# Sequence changes in a minibinder against acetolactate synthase

A phenylalanine at the very end of the target chain was the most distinctive residue of the site, lying against a helix, a strand and a loop of the starting binder. The target was acetolactate synthase from Rhodobacterales, possibly a single domain of it, and the binder had 87 residues.

Target sequence: MRISALCLTASAAMAQPLSARAQELLSPSGLAMELHEVLYELQPYSDELWAILRILAPGLAGSTADPQADLDWACAEWGPTAMDTAPEPPVQVVVQIMDQIVPRGQVNADATQFFAGYVIRNNTCIWEGF

Starting binder sequence: QSLEELLEKLMEKIAMMGGIDPEDFAEAYIEIRDTDEVGRATFRLNNNVFVFGITEDAREEIRKLRELLKNNPNAAEELLKEAEKLR

Folding the sequences together gives this model.
Amino acid sequence: MRISALCLTASAAMAQPLSARAQELLSPSGLAMELHEVLYELQPYSDELWAILRILAPGLAGSTADPQADLDWACAEWGPTAMDTAPEPPVQVVVQIMDQIVPRGQVNADATQFFAGYVIRNNTCIWEGF
Amino acid sequence: QSLEELLEKLMEKIAMMGGIDPEDFAEAYIEIRDTDEVGRATFRLNNNVFVFGITEDAREEIRKLRELLKNNPNAAEELLKEAEKLR
Repeated sequence: MRISALCLTASAAMAQPLSARAQELLSPSGLAMELHEVLYELQPYSDELWAILRILAPGLAGSTADPQADLDWACAEWGPTAMDTAPEPPVQVVVQIMDQIVPRGQVNADATQFFAGYVIRNNTCIWEGF
Repeated sequence: QSLEELLEKLMEKIAMMGGIDPEDFAEAYIEIRDTDEVGRATFRLNNNVFVFGITEDAREEIRKLRELLKNNPNAAEELLKEAEKLR
């Protein structure tokens, strides 16, 4: 029948997430990349839905690497999940890699951005040709 | 397809991929690289780079566009005017 008054150290230490940046990955060219957001846009004059993968890569402007490998890799990394999450099936996925956050559709002379379009079939990114 | 038609389709595709108002185009550069695969074109609009594959049917017209761009690295509407002159 004795309660120690000093037993107040409740284990209220909640585990903090060790990384708030679990989405930061290294691309084939060695750039740190993070999926910033996914947008779903209806195209003008059609009922076609596009998925836009908006990817932040702060080191992009300083890179001399061929962007194709990074663009293909980014589609493979995040494109299939974006297809599964979409409100309706997108007909195209656009990869947008940017060195700073640029609002969609703005021309920013200080930002470096790379774009490629893909069709995803069977969880495989197919680079769209002209 | 004509060079003008190719250029119009290309600029429309760039605008849609980037979500860019066509009136905001600045410069377009084309870069064609041969690999063991279908060739590709790289287009630059300021610091925005657009990468496409090139089909065999488009190769000759892309070569003409590349030559046009060497001489006229201007806004897209001026490139359309120059393409019309080459008909």

Every structure and binding outcome below was predicted, and none was measured.

In the starting model, V49 and V51 on binder strand 3 paired through their backbones with the target strand at Q113 and F115. On binder helix 1, M17 lay among target W50, V94, F115 and A116, while binder L6, K9, L10 and K13 met the target's terminal F130. Each trial was made from, and compared with, the best design so far, called the parent sequence.

1. In terms of predicted binding, M17N+V49L+G53S was a step backward from the parent sequence. The variant could not be placed reliably on the target. A short, polar asparagine may have suited the hydrophobic surroundings of binder M17 poorly, although the two changes in strand 3 could also have contributed.

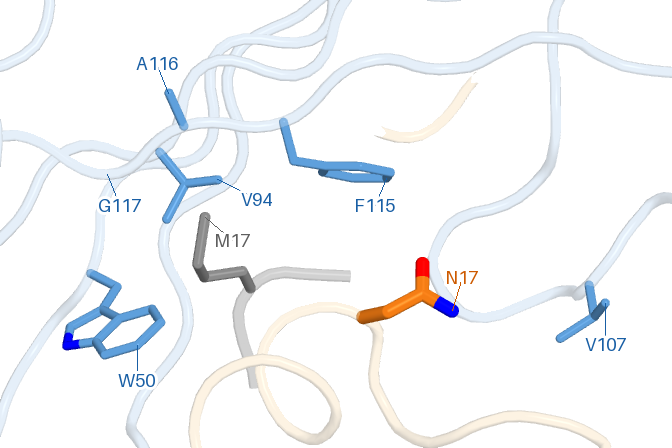
M17N laid onto the parent's pose near target W50, V94, F115 and A116, with the old side chain gray, the new one orange and target residues blue. Here and below, any dashes link polar atoms that lie close in one sampled model; only those that persist from model to model count as bonds in the text.

2. L6I+V51M had an essentially neutral influence on predicted binding and was not kept. Binder I6 touched target F130 as leucine had. Binder M51 preserved the strand pairing and the contact with target L71, but lay against target P67 and Q68 instead of W127, suggesting room for a longer nonpolar side chain.

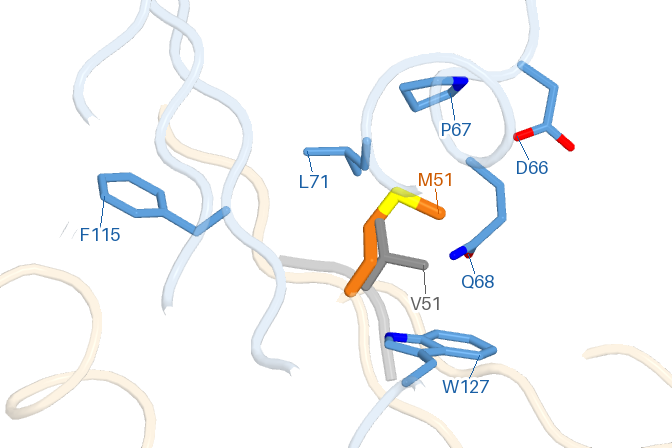
V51M with target P67, Q68, L71, F115 and W127.

3. I20V+N48R+F52Y was a large predicted regression from the parent sequence. No dependable model of the complex emerged. Binder N48 had hydrogen-bonded to target Q113, and binder F52 had rested on target F130. A bulky charge or an added hydroxyl might have disturbed these sites, but no single change could be blamed.

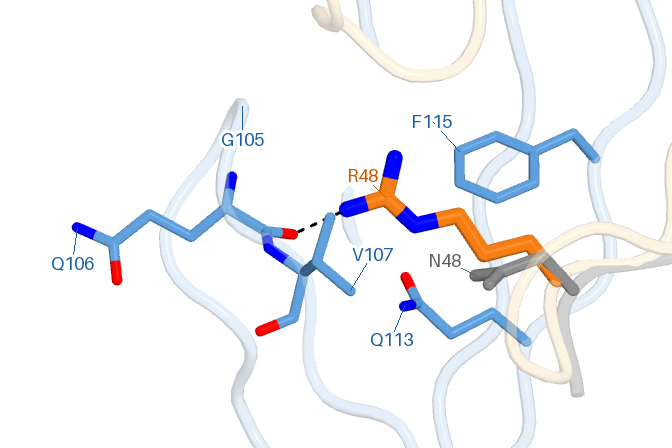
N48R with target V107, Q113 and F115.

4. For computed binding, G18A+I54V was neither a gain nor a loss, and the parent sequence stayed. Where binder G18 had only grazed the target, alanine contacted target F115 and made a backbone hydrogen bond to target R104. Binder position 54 remained peripheral. The loss of a backbone bond from binder V51 to target W127 may have offset the additions.

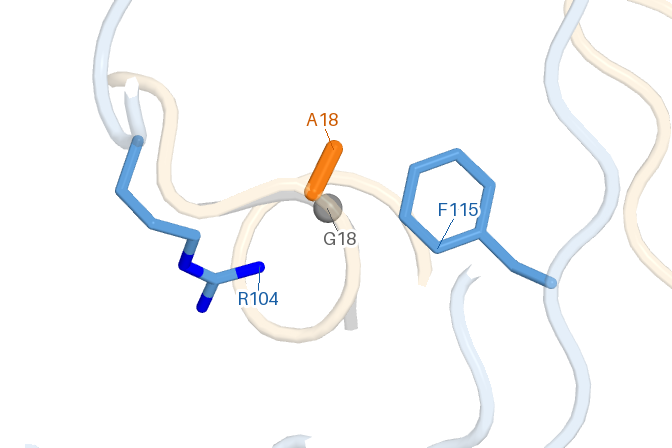
G18A beside target R104 and F115.

5. M17L+R40H+V51L had little influence on modelled binding and was set aside. Binder L17 retained side-chain packing only with target V94, H40 lost the salt bridge to target D66, and L51 lay against target Q68 and L71. The thinner contacts did not explain the unchanged outcome, but neither the methionine nor that salt bridge appeared essential.

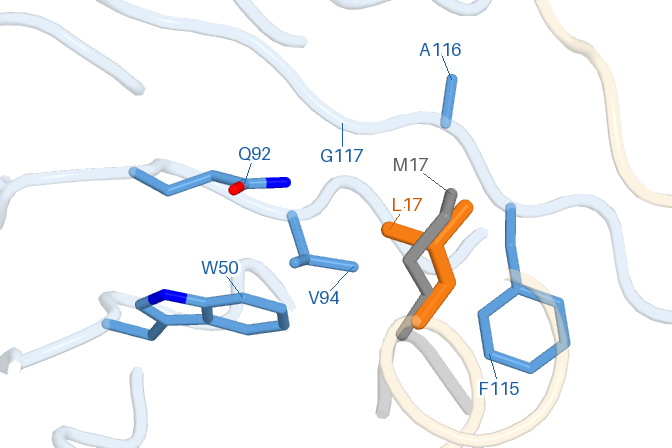
M17L among target W50, V94, F115 and A116.

6. R33Y+F50Y brought no clear predicted difference from the parent sequence and was not adopted. Binder position 33, on strand 1, made no lasting target contact with either side chain. Binder Y50 rested on target F115 as phenylalanine had, so the shared aromatic ring probably sufficed.

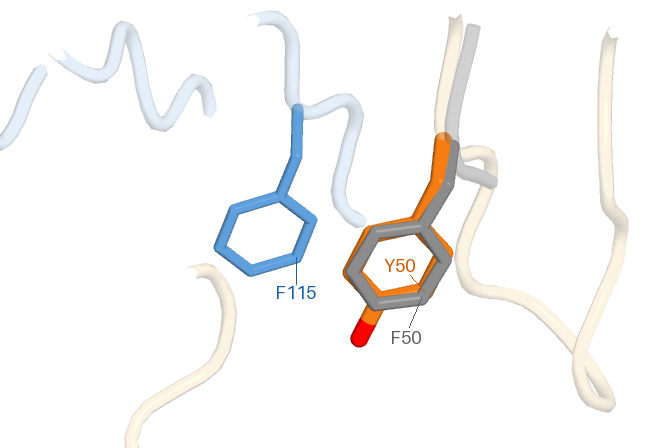
F50Y against target F115.

7. In terms of expected binding, M16Q+N47L was a large step backward. The binder's position became uncertain. Binder M16 had lain on target W50, while loop residue N47 had hydrogen-bonded to the backbone of target A109. A leucine side chain cannot make that bond, which offered one explanation, though the glutamine could have shared responsibility.

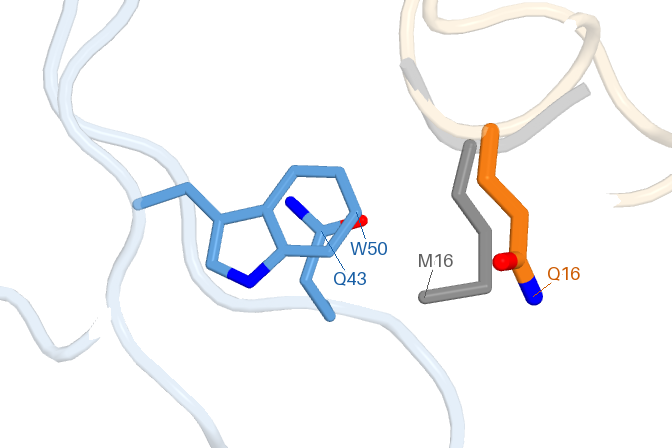
M16Q near target Q43 and W50.

8. N48S+F52R, both in binder strand 3, was predicted to disfavor binding. No reliable pose was available from which to read new contacts. Arginine put a charge where binder F52 had met target F130, plausibly spoiling an aromatic contact, but the effect of serine was not separated from it.

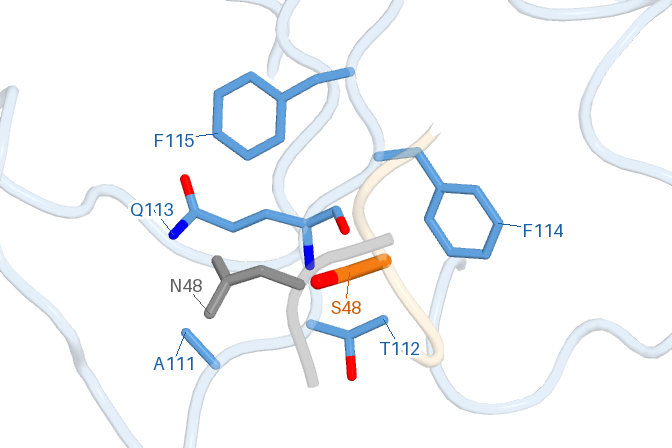
N48S laid onto the parent's pose beside target Q113 and F115.

9. M17K+V51N was a computed regression from the parent sequence. The variant lacked a well-defined placement. Both changes put polar groups into hydrophobic contacts, with binder position 17 facing target W50 and V94, and position 51 facing target L71 and W127. Since leucine had been tolerated at both, loss of nonpolar character was a likely cause.

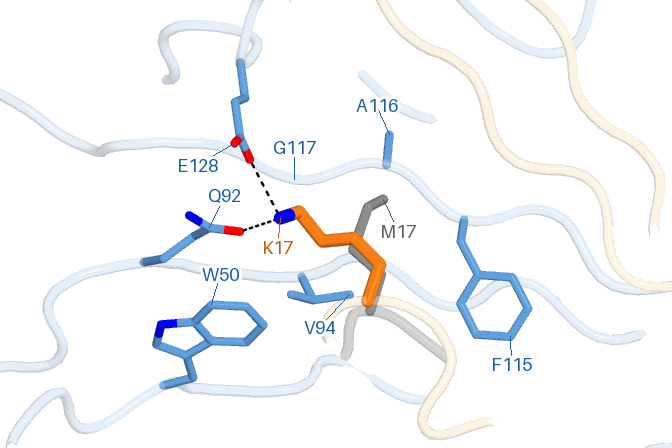
M17K among target W50, V94, F115 and A116.

10. For predicted binding, K13V+I20V was neither a gain nor a loss, and it was not retained. Binder V13 gave up the salt bridge to target E128 and the contact with target F130, while V20 still touched target V107. This tolerance of I20V pointed toward N48R or F52Y as the problem in trial 3.

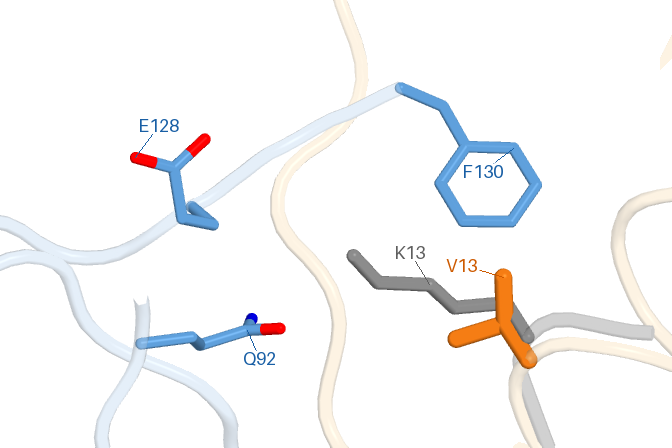
K13V with target Q92, E128 and F130.

11. G18S+N48S was predicted to favor binding, and the variant became the parent sequence. Binder S18 turned a glancing approach into backbone hydrogen bonds with target R104 and G105, plus packing against target F115. Binder S48 no longer reached F115 but kept its hydrogen bond to target Q113. Together, the serines may have improved the fit against the target loop, where binder I20 and N46 also gained contacts.

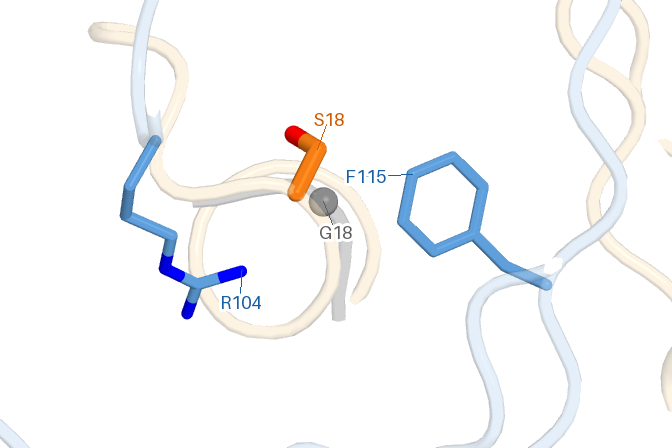
G18S beside target R104 and F115.

12. L10F+N46S made no appreciable difference to modelled binding and was not carried forward. Binder F10 met target F130 as leucine had. Binder S46 only skimmed the target loop where asparagine had touched A109, suggesting that this contact mattered little.

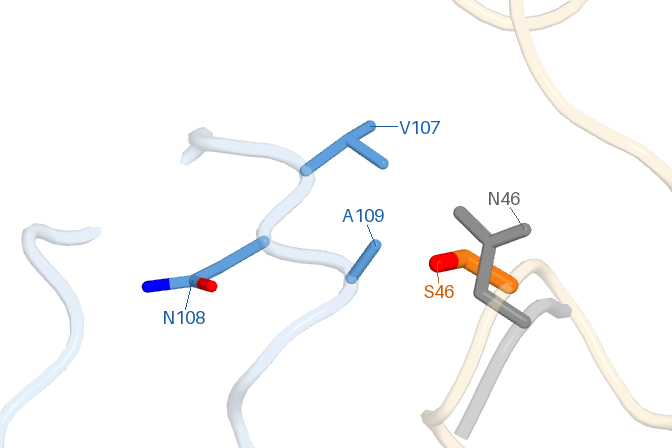
N46S near target V107, N108 and A109.

13. In terms of predicted binding, M16E+S18G was an improvement and gave the next parent sequence. Binder E16 kept methionine's contacts with target Q43 and W50, added packing with target P44 and Y45, and hydrogen-bonded to the backbone of Y45 and S46 and to the S46 side chain. A carboxylate suits such a loop of backbone amides and a hydroxyl, which may explain the gain, although M16E was not tested alone. The restored binder G18 kept its backbone bonds to target R104 and G105.

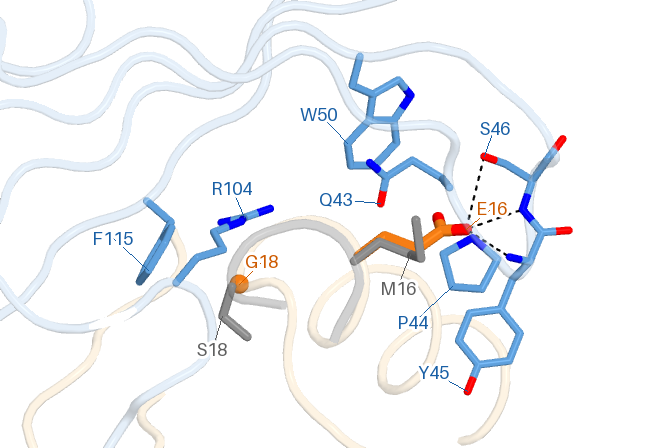
M16E+S18G with target Q43, P44, Y45, S46, W50, R104 and F115.

14. E16V+N46D was computed to disfavor binding. Binder V16 still touched target Y45 and W50 but lost the hydrogen bonds to target Y45 and S46, consistent with those bonds being useful. Binder D46 also lost asparagine's bond to the backbone of target V107, so either change could have been costly.

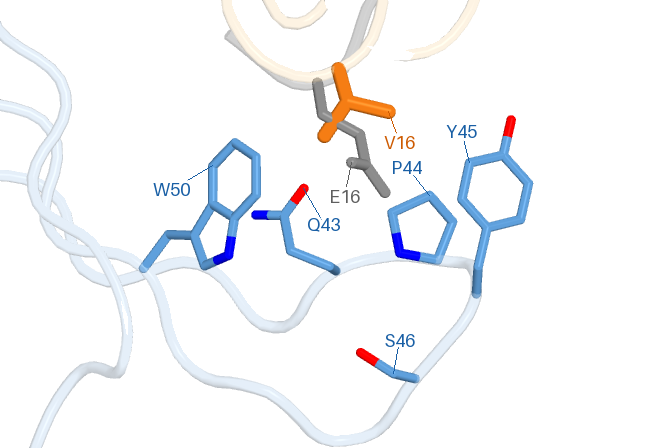
E16V with target Q43, Y45, S46 and W50.

15. L10H+K13Q was a large predicted regression from the parent sequence. Binder H10 still met target F130, but with a more polar ring, and binder L6 lost contact there. Binder Q13 also lay against F130, giving up lysine's packing with target W50 and hydrogen bond to target Q92. Poorer seating of helix 1 was plausible, although the contacts only partly explained the size of the loss.

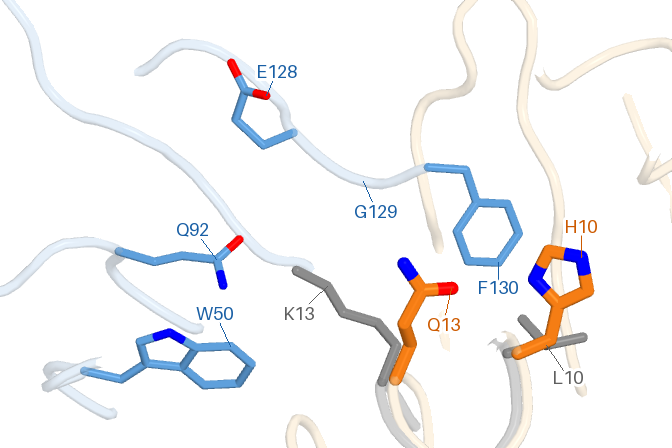
L10H+K13Q with target W50, Q92, E128 and F130.

16. For modelled binding, L10F+P22M+G53F was an improvement, and all three changes entered the parent sequence. Binder F53 added packing against target W127 and G129, keeping glycine's backbone bond to target F130 but not that to E128. Binder M22 lay against target Y45, which proline had scarcely reached, and F10 stayed on target F130. Since L10F had appeared in a neutral trial, the added nonpolar surface at positions 22 and 53 was the likelier source of the gain.

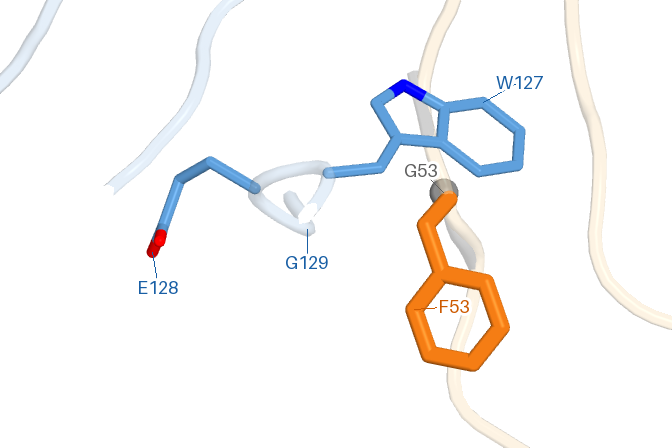
G53F beside target W127, E128 and G129.

17. G39V+F50R+F53Y was predicted to disfavor binding strongly. The variant yielded no trustworthy pose. Arginine replaced the binder ring that had rested on target F115, a harsher change than the tyrosine tolerated earlier. Binder V39 and Y53 might also have crowded target W127, and these possibilities could not be distinguished.

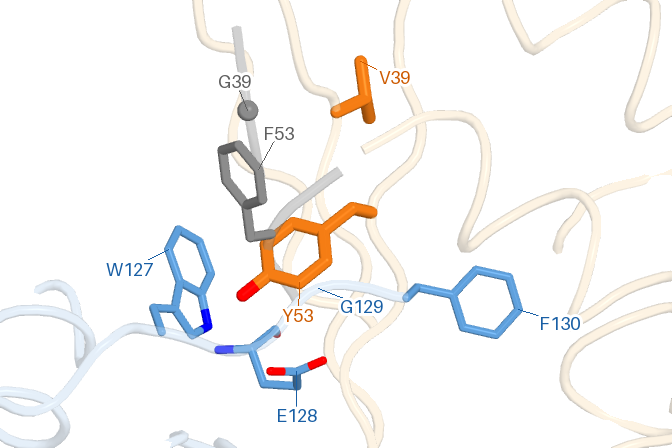
G39V+F53Y laid onto the parent's pose near target W127, E128, G129 and F130.

18. N46E+E61R was a regression in expected binding. Binder E46 touched target V107 instead of A109, and binder F52 lost its contact with target F130. Binder position 61, on helix 3, stayed away from the interface. Together with trial 14, this hinted that an acid at position 46 suited the target loop poorly, though neither trial isolated it.

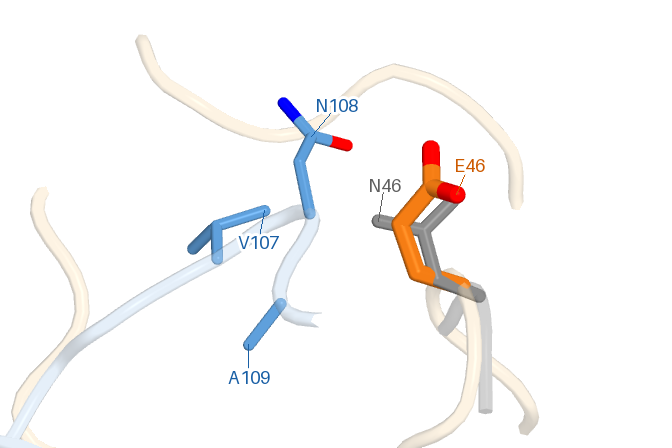
N46E near target V107, N108 and A109.

The best design came from trial 16. It differed from the start by L10F+M16E+P22M+N48S+G53F, its predicted binding was far better, and its interface was modelled with confidence.

Final binder sequence: QSLEELLEKFMEKIAEMGGIDMEDFAEAYIEIRDTDEVGRATFRLNNSVFVFFITEDAREEIRKLRELLKNNPNAAEELLKEAEKLR

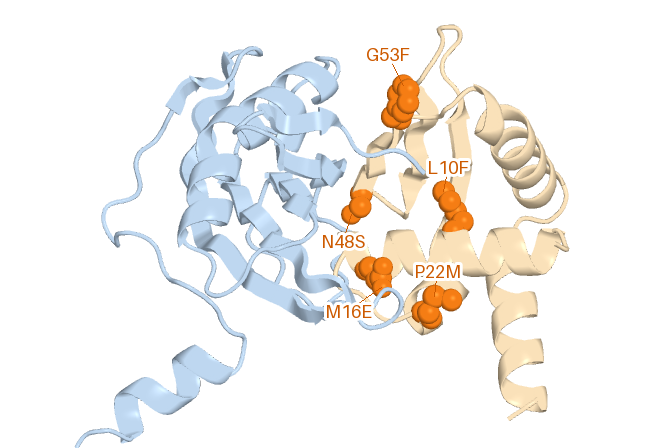
The whole final complex, with the target pale blue, the binder pale orange and the side chains that differ from the start as orange spheres.

Overall, the predictions favored a binder strand paired with target Q113 and F115, carrying an aromatic ring at position 50, a nonpolar side chain at 51, and phenylalanines at 52 and 53 against target F130 and W127. Just before these, they favored hydrogen-bonding residues, with asparagine at 47 and serine at 48. On the binder helices, they favored glutamate at 16 for the target loop at Y45 and S46, a small residue at 18, and hydrophobic side chains at 10, 17 and 22, facing target F130, the patch around W50, and Y45, respectively. The salt bridges from binder positions 13 and 40 appeared dispensable.

The predictions disfavored variants with polar or charged residues at binder positions 10, 17 or 51, arginine at 48, 50 or 52, leucine at 47, or an acid at 46. Because every trial combined changes, each of these single-position preferences remained an inference.